Scientist: The target is an endonuclease domain-containing protein from Micrococcus, possibly just one domain of it: MRTARAVLERMRVGADSPYETFLRLALVDAGLPEPHLQARPRAEEWDCPEVDLYVAEADVALQYDGESHLTPERQAADARRDAWLLARGCPTLRVNRLDHREGYRRVIGLVRDRLEQTDGPGGP

The starting design is a 91-residue minibinder: MNYTPEEIEDILDKMTEKILERVKNGGLDILKESFEELLDFYFESGKSEYALLYVIYSMIKVLDYFIKNNPDEGLSKEADKIIEEYVDEMD

This is the structural model for those sequences.
Amino acid sequence: MRTARAVLERMRVGADSPYETFLRLALVDAGLPEPHLQARPRAEEWDCPEVDLYVAEADVALQYDGESHLTPERQAADARRDAWLLARGCPTLRVNRLDHREGYRRVIGLVRDRLEQTDGPGGP
Amino acid sequence: MNYTPEEIEDILDKMTEKILERVKNGGLDILKESFEELLDFYFESGKSEYALLYVIYSMIKVLDYFIKNNPDEGLSKEADKIIEEYVDEMD
Repeated sequence: MRTARAVLERMRVGADSPYETFLRLALVDAGLPEPHLQARPRAEEWDCPEVDLYVAEADVALQYDGESHLTPERQAADARRDAWLLARGCPTLRVNRLDHREGYRRVIGLVRDRLEQTDGPGGP
Repeated sequence: MNYTPEEIEDILDKMTEKILERVKNGGLDILKESFEELLDFYFESGKSEYALLYVIYSMIKVLDYFIKNNPDEGLSKEADKIIEEYVDEMD
């Protein structure tokens, strides 16, 4: 699975890159909530950075790290974005080509764990 | 012959640019020829998962450009069916 037809159907909704589409499909196929594409997790704040995928139910950002030409300036910018979001309770998971080769099982597991271990201040 | 992901991207991006020039004023026959060309590359590439992804991505770019330049609803519906037919051949 999945079939090329399934890939076509999912990509047509808003594919910015093939790997972002495969990541989205992998999350949904695992039974996880549909992520938001190109999202701002704290849109009420004007300086909120945009992230590749956002799983709102888990309050977690996913960034695909597939760039082959990383510079120190880009690494610093990524770190600032990640820190900005983390300060607001929204961690960033970095996803790479190894995750793709392994069917994104690491990412799926981490997102699932966050959903199941929601530590609201008042618990039940 | 196996291509690296970087080779797949470069080849398909260049093919797609040339295809877009042809489909700008082409009809459904040109669209079908374009999808055939992309499908032929997929089979030639060794049918890697990366090639599957990028070929479908390229076909979508071509389809969107065709529809933009041919806003007739009837042509758009036919074009949608055509991409499905060619994508089905990849399985």

How does it sit?

Colleague: The prediction cannot place it reliably on the target. Every structure and binding outcome here is computed rather than measured.

Scientist: If the binder carried Y57W, would predicted binding get stronger?

Colleague: No, it stays about the same. A larger ring in binder helix 3 leaves the placement uncertain, so we keep the starting design.

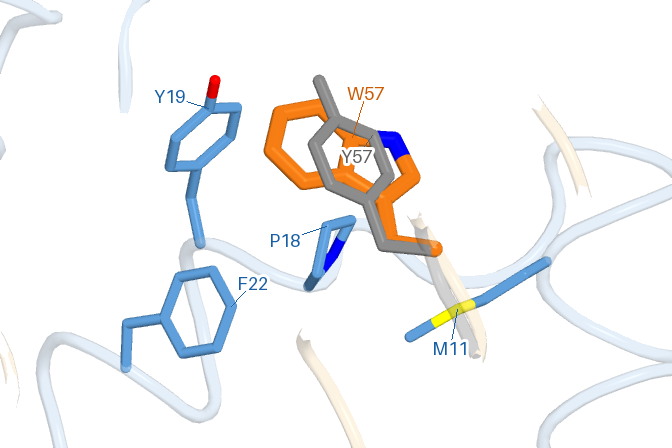
Y57W near target Met11, Pro18 and Tyr19, with the old binder overlaid on the new pose (old side chain gray, new orange, target blue). Each close-up shows one of several predicted models, with close polar atoms joined by dashes; the text goes by what most predictions agree on, which may be fewer bonds.

Scientist: Does Y57F weaken or strengthen binding?

Colleague: Neither; the prediction is steady. Binder Phe57, lacking tyrosine's hydroxyl, rests against target Met11, Ser17 and Pro18, but that brings no clear gain and is not kept.

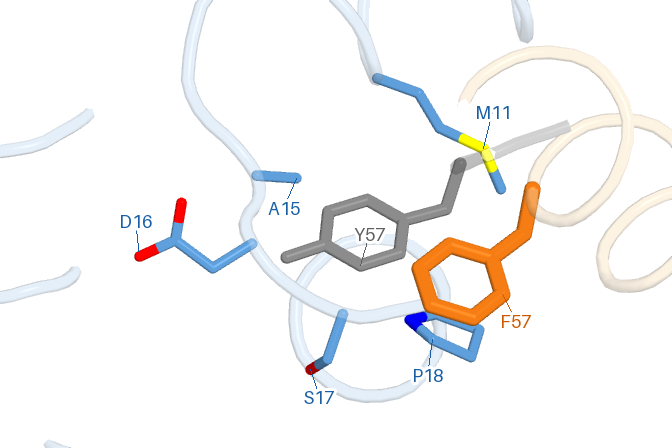
Y57F beside target Met11, Ser17 and Pro18.

Scientist: Suppose I claim E9Q/I56L/L63E/D91N binds about as well as the starting design. True or false?

Colleague: False; it is predicted to bind worse. It removes two acids and puts another in place of a leucine, but neither design docks convincingly, so contacts cannot explain the loss.

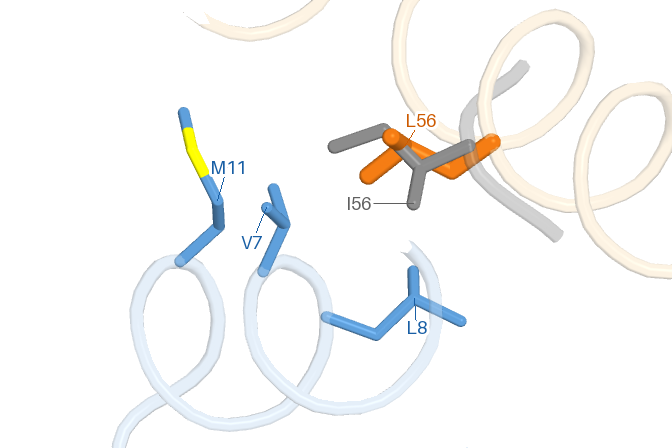
I56L near target Val7, Leu8 and Met11, with the old binder overlaid on the new pose.

Scientist: Would I56W/I60Y/E84Y/M90I make binding stronger?

Colleague: No, predicted binding weakens. Three new rings add bulk to binder helices 3 and 4, but with no reliable pose the cause is unclear.

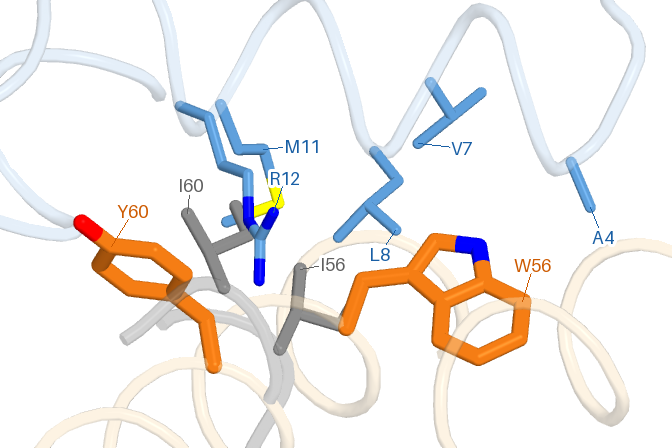
I56W/I60Y near target Val7, Leu8, Met11 and Arg12.

Scientist: Which way does Y50F/Y57W move binding?

Colleague: It strengthens in the prediction, giving the best design so far. The binder now settles, with Phe50 against target Tyr19 and His100, and Trp57 against target Met11, Ser17 and Pro18. Since Y57W alone makes no difference, losing the hydroxyl at 50 probably matters, perhaps by easing burial, though it may need the tryptophan too.

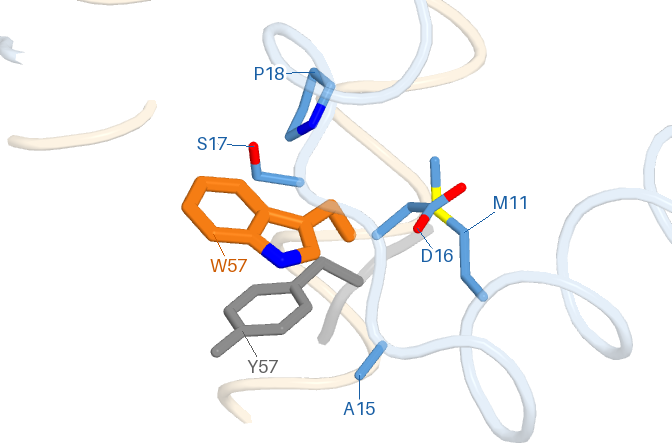
Y57W beside target Met11, Ser17 and Pro18.

Scientist: Is it true that adding E9L/I60V/L63F/I83R leaves binding about equal?

Colleague: No, the variant is predicted to bind worse and loses its defined pose. Leucine cannot replace binder Glu9's hydrogen bond to target Tyr19 or its salt bridge with Arg97. Valine also shortens binder Ile60, which lay against target Leu8, Met11 and Arg12. Any of the four changes could contribute.

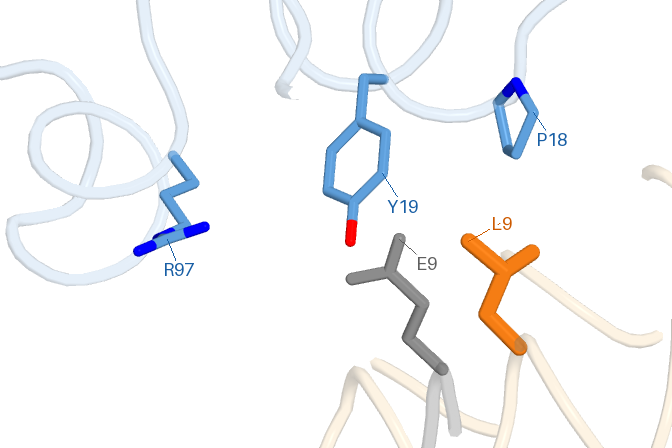
E9L near target Pro18, Tyr19 and Arg97.

Scientist: If the binder carried P5E, would binding improve?

Colleague: Yes, predicted binding strengthens, and we carry it forward. In binder helix 1, Pro5 simply rested against target His100, whereas Glu5 hydrogen-bonds to it. That polar partnership plausibly explains the gain.

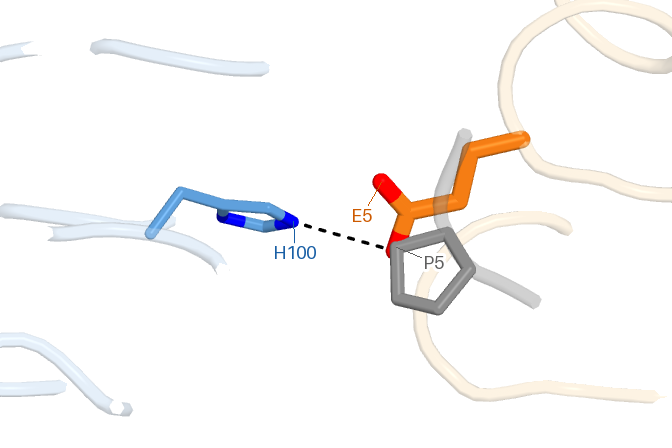
P5E beside target His100.

Scientist: Does D80E weaken or strengthen it?

Colleague: Neither, in the prediction. Both acids form a salt bridge from binder helix 4 to target Arg12, so extra length seems unnecessary. Asp80 stays.

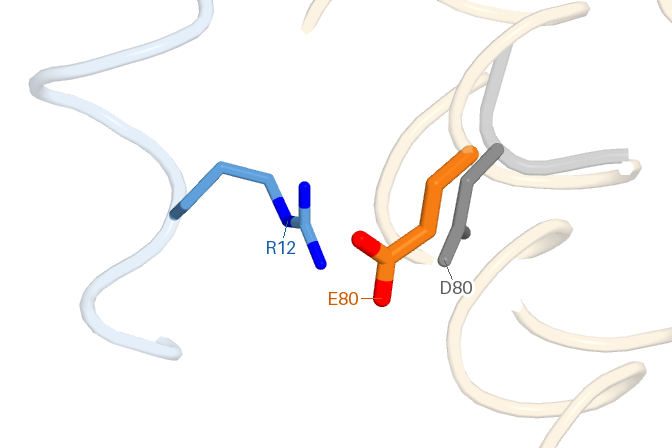
D80E beside target Arg12.

Scientist: True or false: E5S/F50Y binds about like the best design so far.

Colleague: False; predicted binding is worse, and the placement becomes uncertain. Binder Ser5 may be too short to reach target His100, while the hydroxyl returns at 50, where phenylalanine lay against target Tyr19 and Phe22. The two effects cannot be separated.

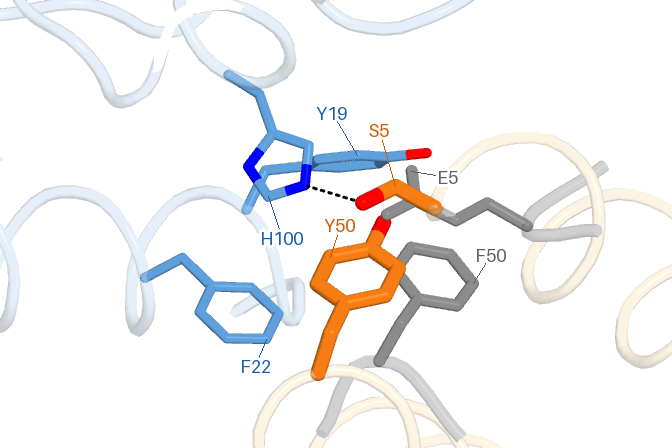
E5S/F50Y near target Tyr19, Phe22 and His100.

Scientist: Would binding get stronger with F50E/Y54H/E84R/D88G?

Colleague: No, it is expected to weaken. Binder Glu50 gives up the aromatic packing and only grazes target His100. Binder positions 84 and 88 both lose salt bridges to target Arg5, and Arg84, though paired with the target's Glu9, sits near its like-charged Arg12. Added contacts, including binder His54 with target Tyr19, apparently cannot compensate.

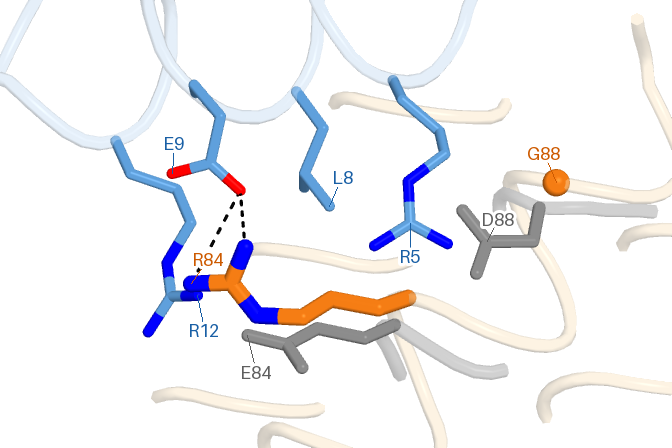
E84R/D88G near target Arg5, Glu9 and Arg12.

Scientist: Does E5Q/D91E help or hurt?

Colleague: It hurts predicted binding. Neutral binder Gln5 merely brushes target His100 and Arg101, losing the hydrogen bond. Binder Glu9's bond to target Tyr19 and Phe50's contact with target Phe22 go too. Those losses may outweigh the extra hydrogen bond from the binder's terminal Glu91 to target Arg5's backbone.

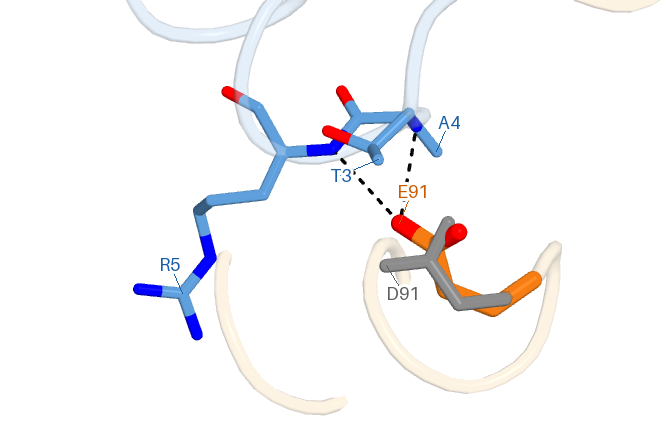
D91E beside target Thr3, Ala4 and Arg5.

Scientist: My claim is that L53M leaves binding about equal. Is that true?

Colleague: True, as modelled. Binder Met53 keeps target Met11 and Phe22, and trades Val7 for Thr21 and Leu25. This largely nonpolar patch seems to accept either side chain, and Leu53 stays.

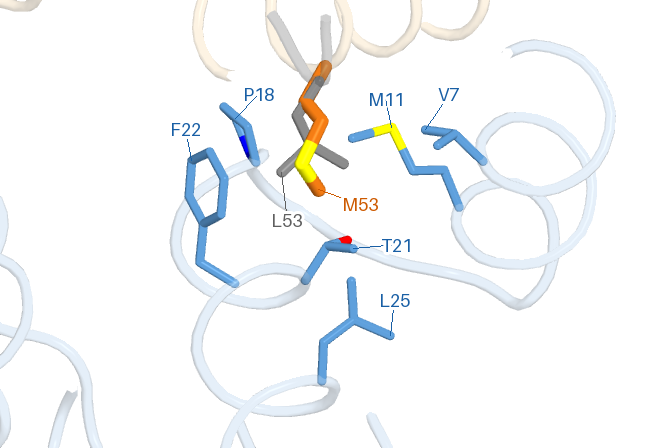
L53M among target Val7, Met11, Thr21, Phe22 and Leu25.

Scientist: If the binder carried D13N/L53I/I56V/L63F, would it bind more strongly?

Colleague: Yes, by prediction, and all four changes are kept. Binder Ile53 holds target Val7 and Phe22, exchanging Met11 for Thr21 and Leu25. The smaller Val56 keeps target Ala4, Val7 and Leu8 but releases Met11. Binder Phe63 leans on target Arg12, which leucine only grazed, while position 13 still has no lasting contact. Binder Leu52, Met90 and Asp91 also gain contacts, suggesting a better overall fit, though no single change can be credited.

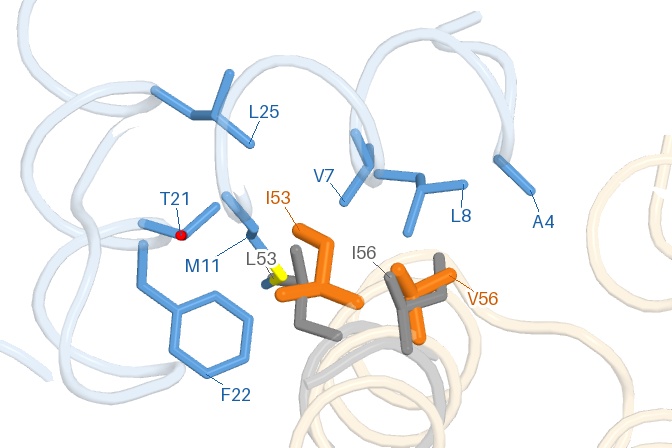
L53I/I56V among target Ala4, Val7, Leu8, Phe22 and Leu25.

Scientist: Does E5R/F50L weaken or strengthen binding?

Colleague: It greatly weakens predicted binding, leaving no dependable pose. Binder Glu5 and Phe50 both touched target His100, and Phe50 also met Phe22. Arginine brings positive charge toward target Arg97 and Arg101, and leucine lacks the flat ring; either could be responsible.

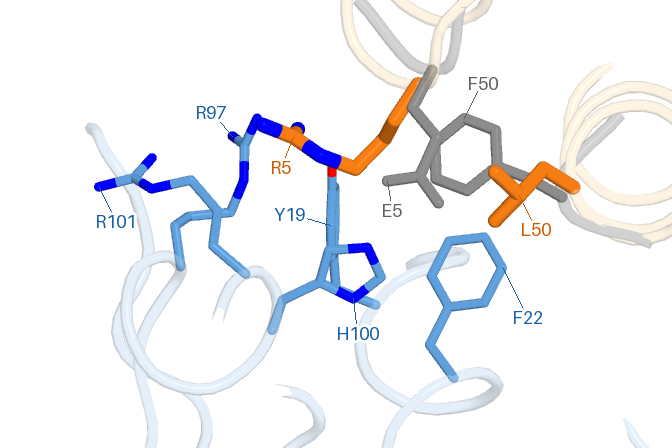
E5R/F50L near target Phe22, Arg97, His100 and Arg101, with the variant overlaid on the earlier pose.

Scientist: True or false: L52M/I60L binds about equally to the best design so far.

Colleague: False; it is predicted to bind better and takes over. Binder Met52 covers target Ala4 and Val7, as leucine did. Binder Leu60 keeps target Leu8 and Met11 and adds Arg12, while binder Val87 gains target Arg5. The reshaped nonpolar side chains may fit more snugly against this helix.

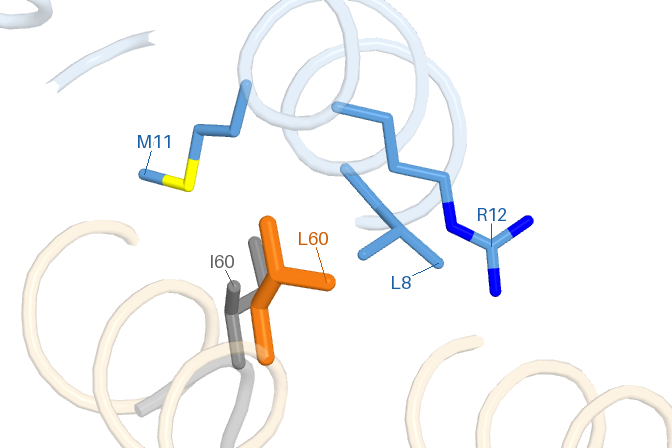
I60L beside target Leu8, Met11 and Arg12.

Scientist: Would E5K/L60F make it stronger?

Colleague: No, predicted binding falls sharply. Binder Lys5 loses the hydrogen bond and scarcely reaches target His100. Phe60 has the same neighbours as leucine, so the charge reversal is the more visible suspect, although the ring's bulk could also matter.

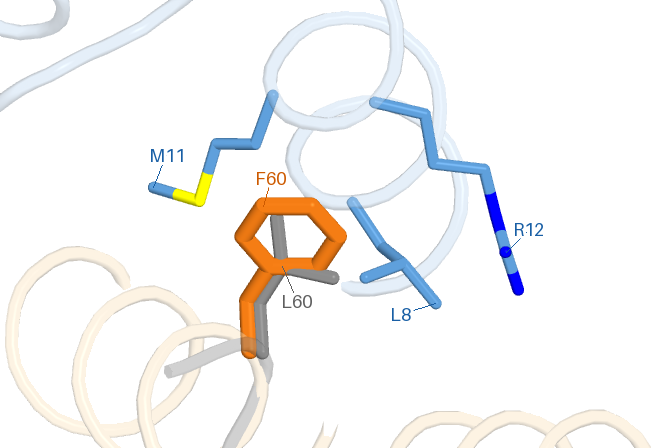
L60F beside target Leu8, Met11 and Arg12.

Scientist: Which way does F50W/Y54I/W57F/D88Y take binding?

Colleague: Far down, in the prediction. Binder Trp50, Ile54 and Phe57 retain their target partners, and Phe57 adds Asp16. Binder Tyr88, however, replaces a salt bridge to target Arg5 with simple packing, and binder Glu84 stops packing there. That may contribute, but the contacts do not fully explain so large a drop.

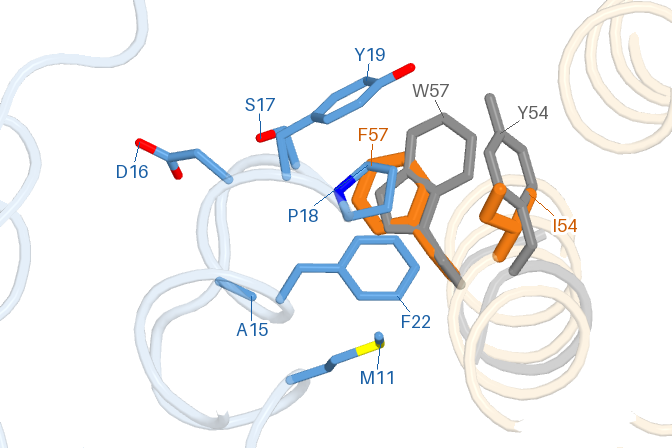
Y54I/W57F near target Met11, Asp16, Ser17 and Pro18.

Scientist: Suppose I claim F50M/W57I leaves binding about equal.

Colleague: False; it is predicted to bind far worse, with no settled pose. The binder loses both the ring against target Phe22 and His100 and the ring against Met11, Ser17 and Pro18. Nonpolar character alone seems insufficient at one or both positions.

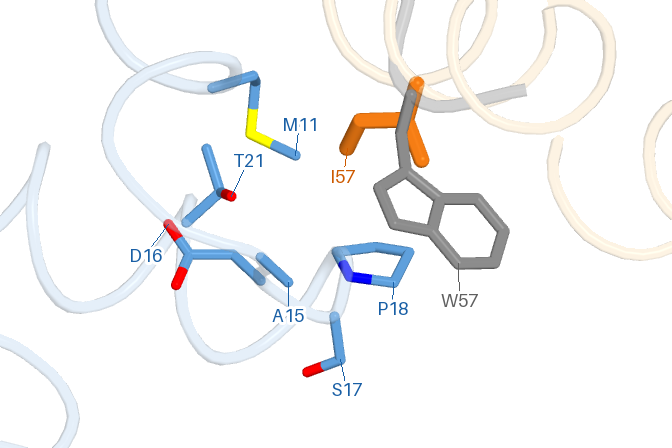
W57I near target Met11, Ser17 and Pro18.

Scientist: So which design is best overall?

Colleague: The one carrying P5E/D13N/Y50F/L52M/L53I/I56V/Y57W/I60L/L63F, which has a confident modelled interface and far better predicted binding than the start: MNYTEEEIEDILNKMTEKILERVKNGGLDILKESFEELLDFYFESGKSEFAMIYVVWSMLKVFDYFIKNNPDEGLSKEADKIIEEYVDEMD

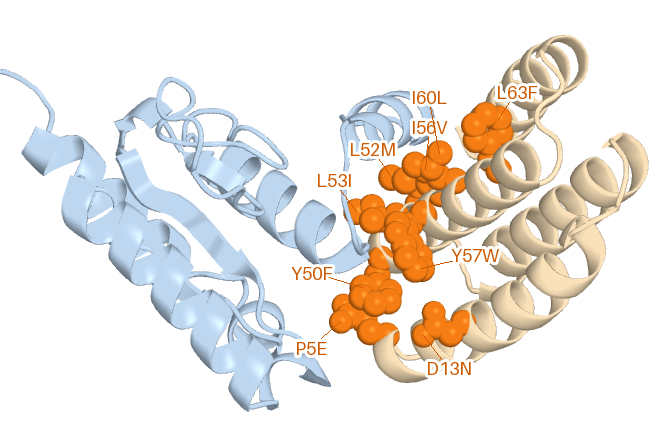
The final complex, with the target pale blue, the binder pale orange and side chains that differ from the start as orange spheres.

Scientist: What does this target want from a binder?

Colleague: The predictions favor a nonpolar face on binder helix 3. Phe50 meets target Phe22 and His100, Tyr54 meets Pro18, and Trp57 meets Met11, Ser17 and Pro18. Medium-sized side chains at binder 52, 53, 56 and 60 cover target Ala4, Val7, Leu8, Met11 and Leu25, helped by Val87 and Met90 from helix 4.

Around that face, they favor acids: binder Glu5 for target His100, Glu9 for Tyr19 and Arg97, Glu49 for Arg2, and Asp80, Glu84 and Asp88 for Arg12 and Arg5. Binder Asp91 hydrogen-bonds to the backbone of target Ala4 and Arg5.

They argue against positive charge at binder 5, replacing Phe50, losing the ring at 57, large rings at 60, and removing the acids at 9, 84 or 88. Those warnings come from combined changes, so each position's share remains uncertain.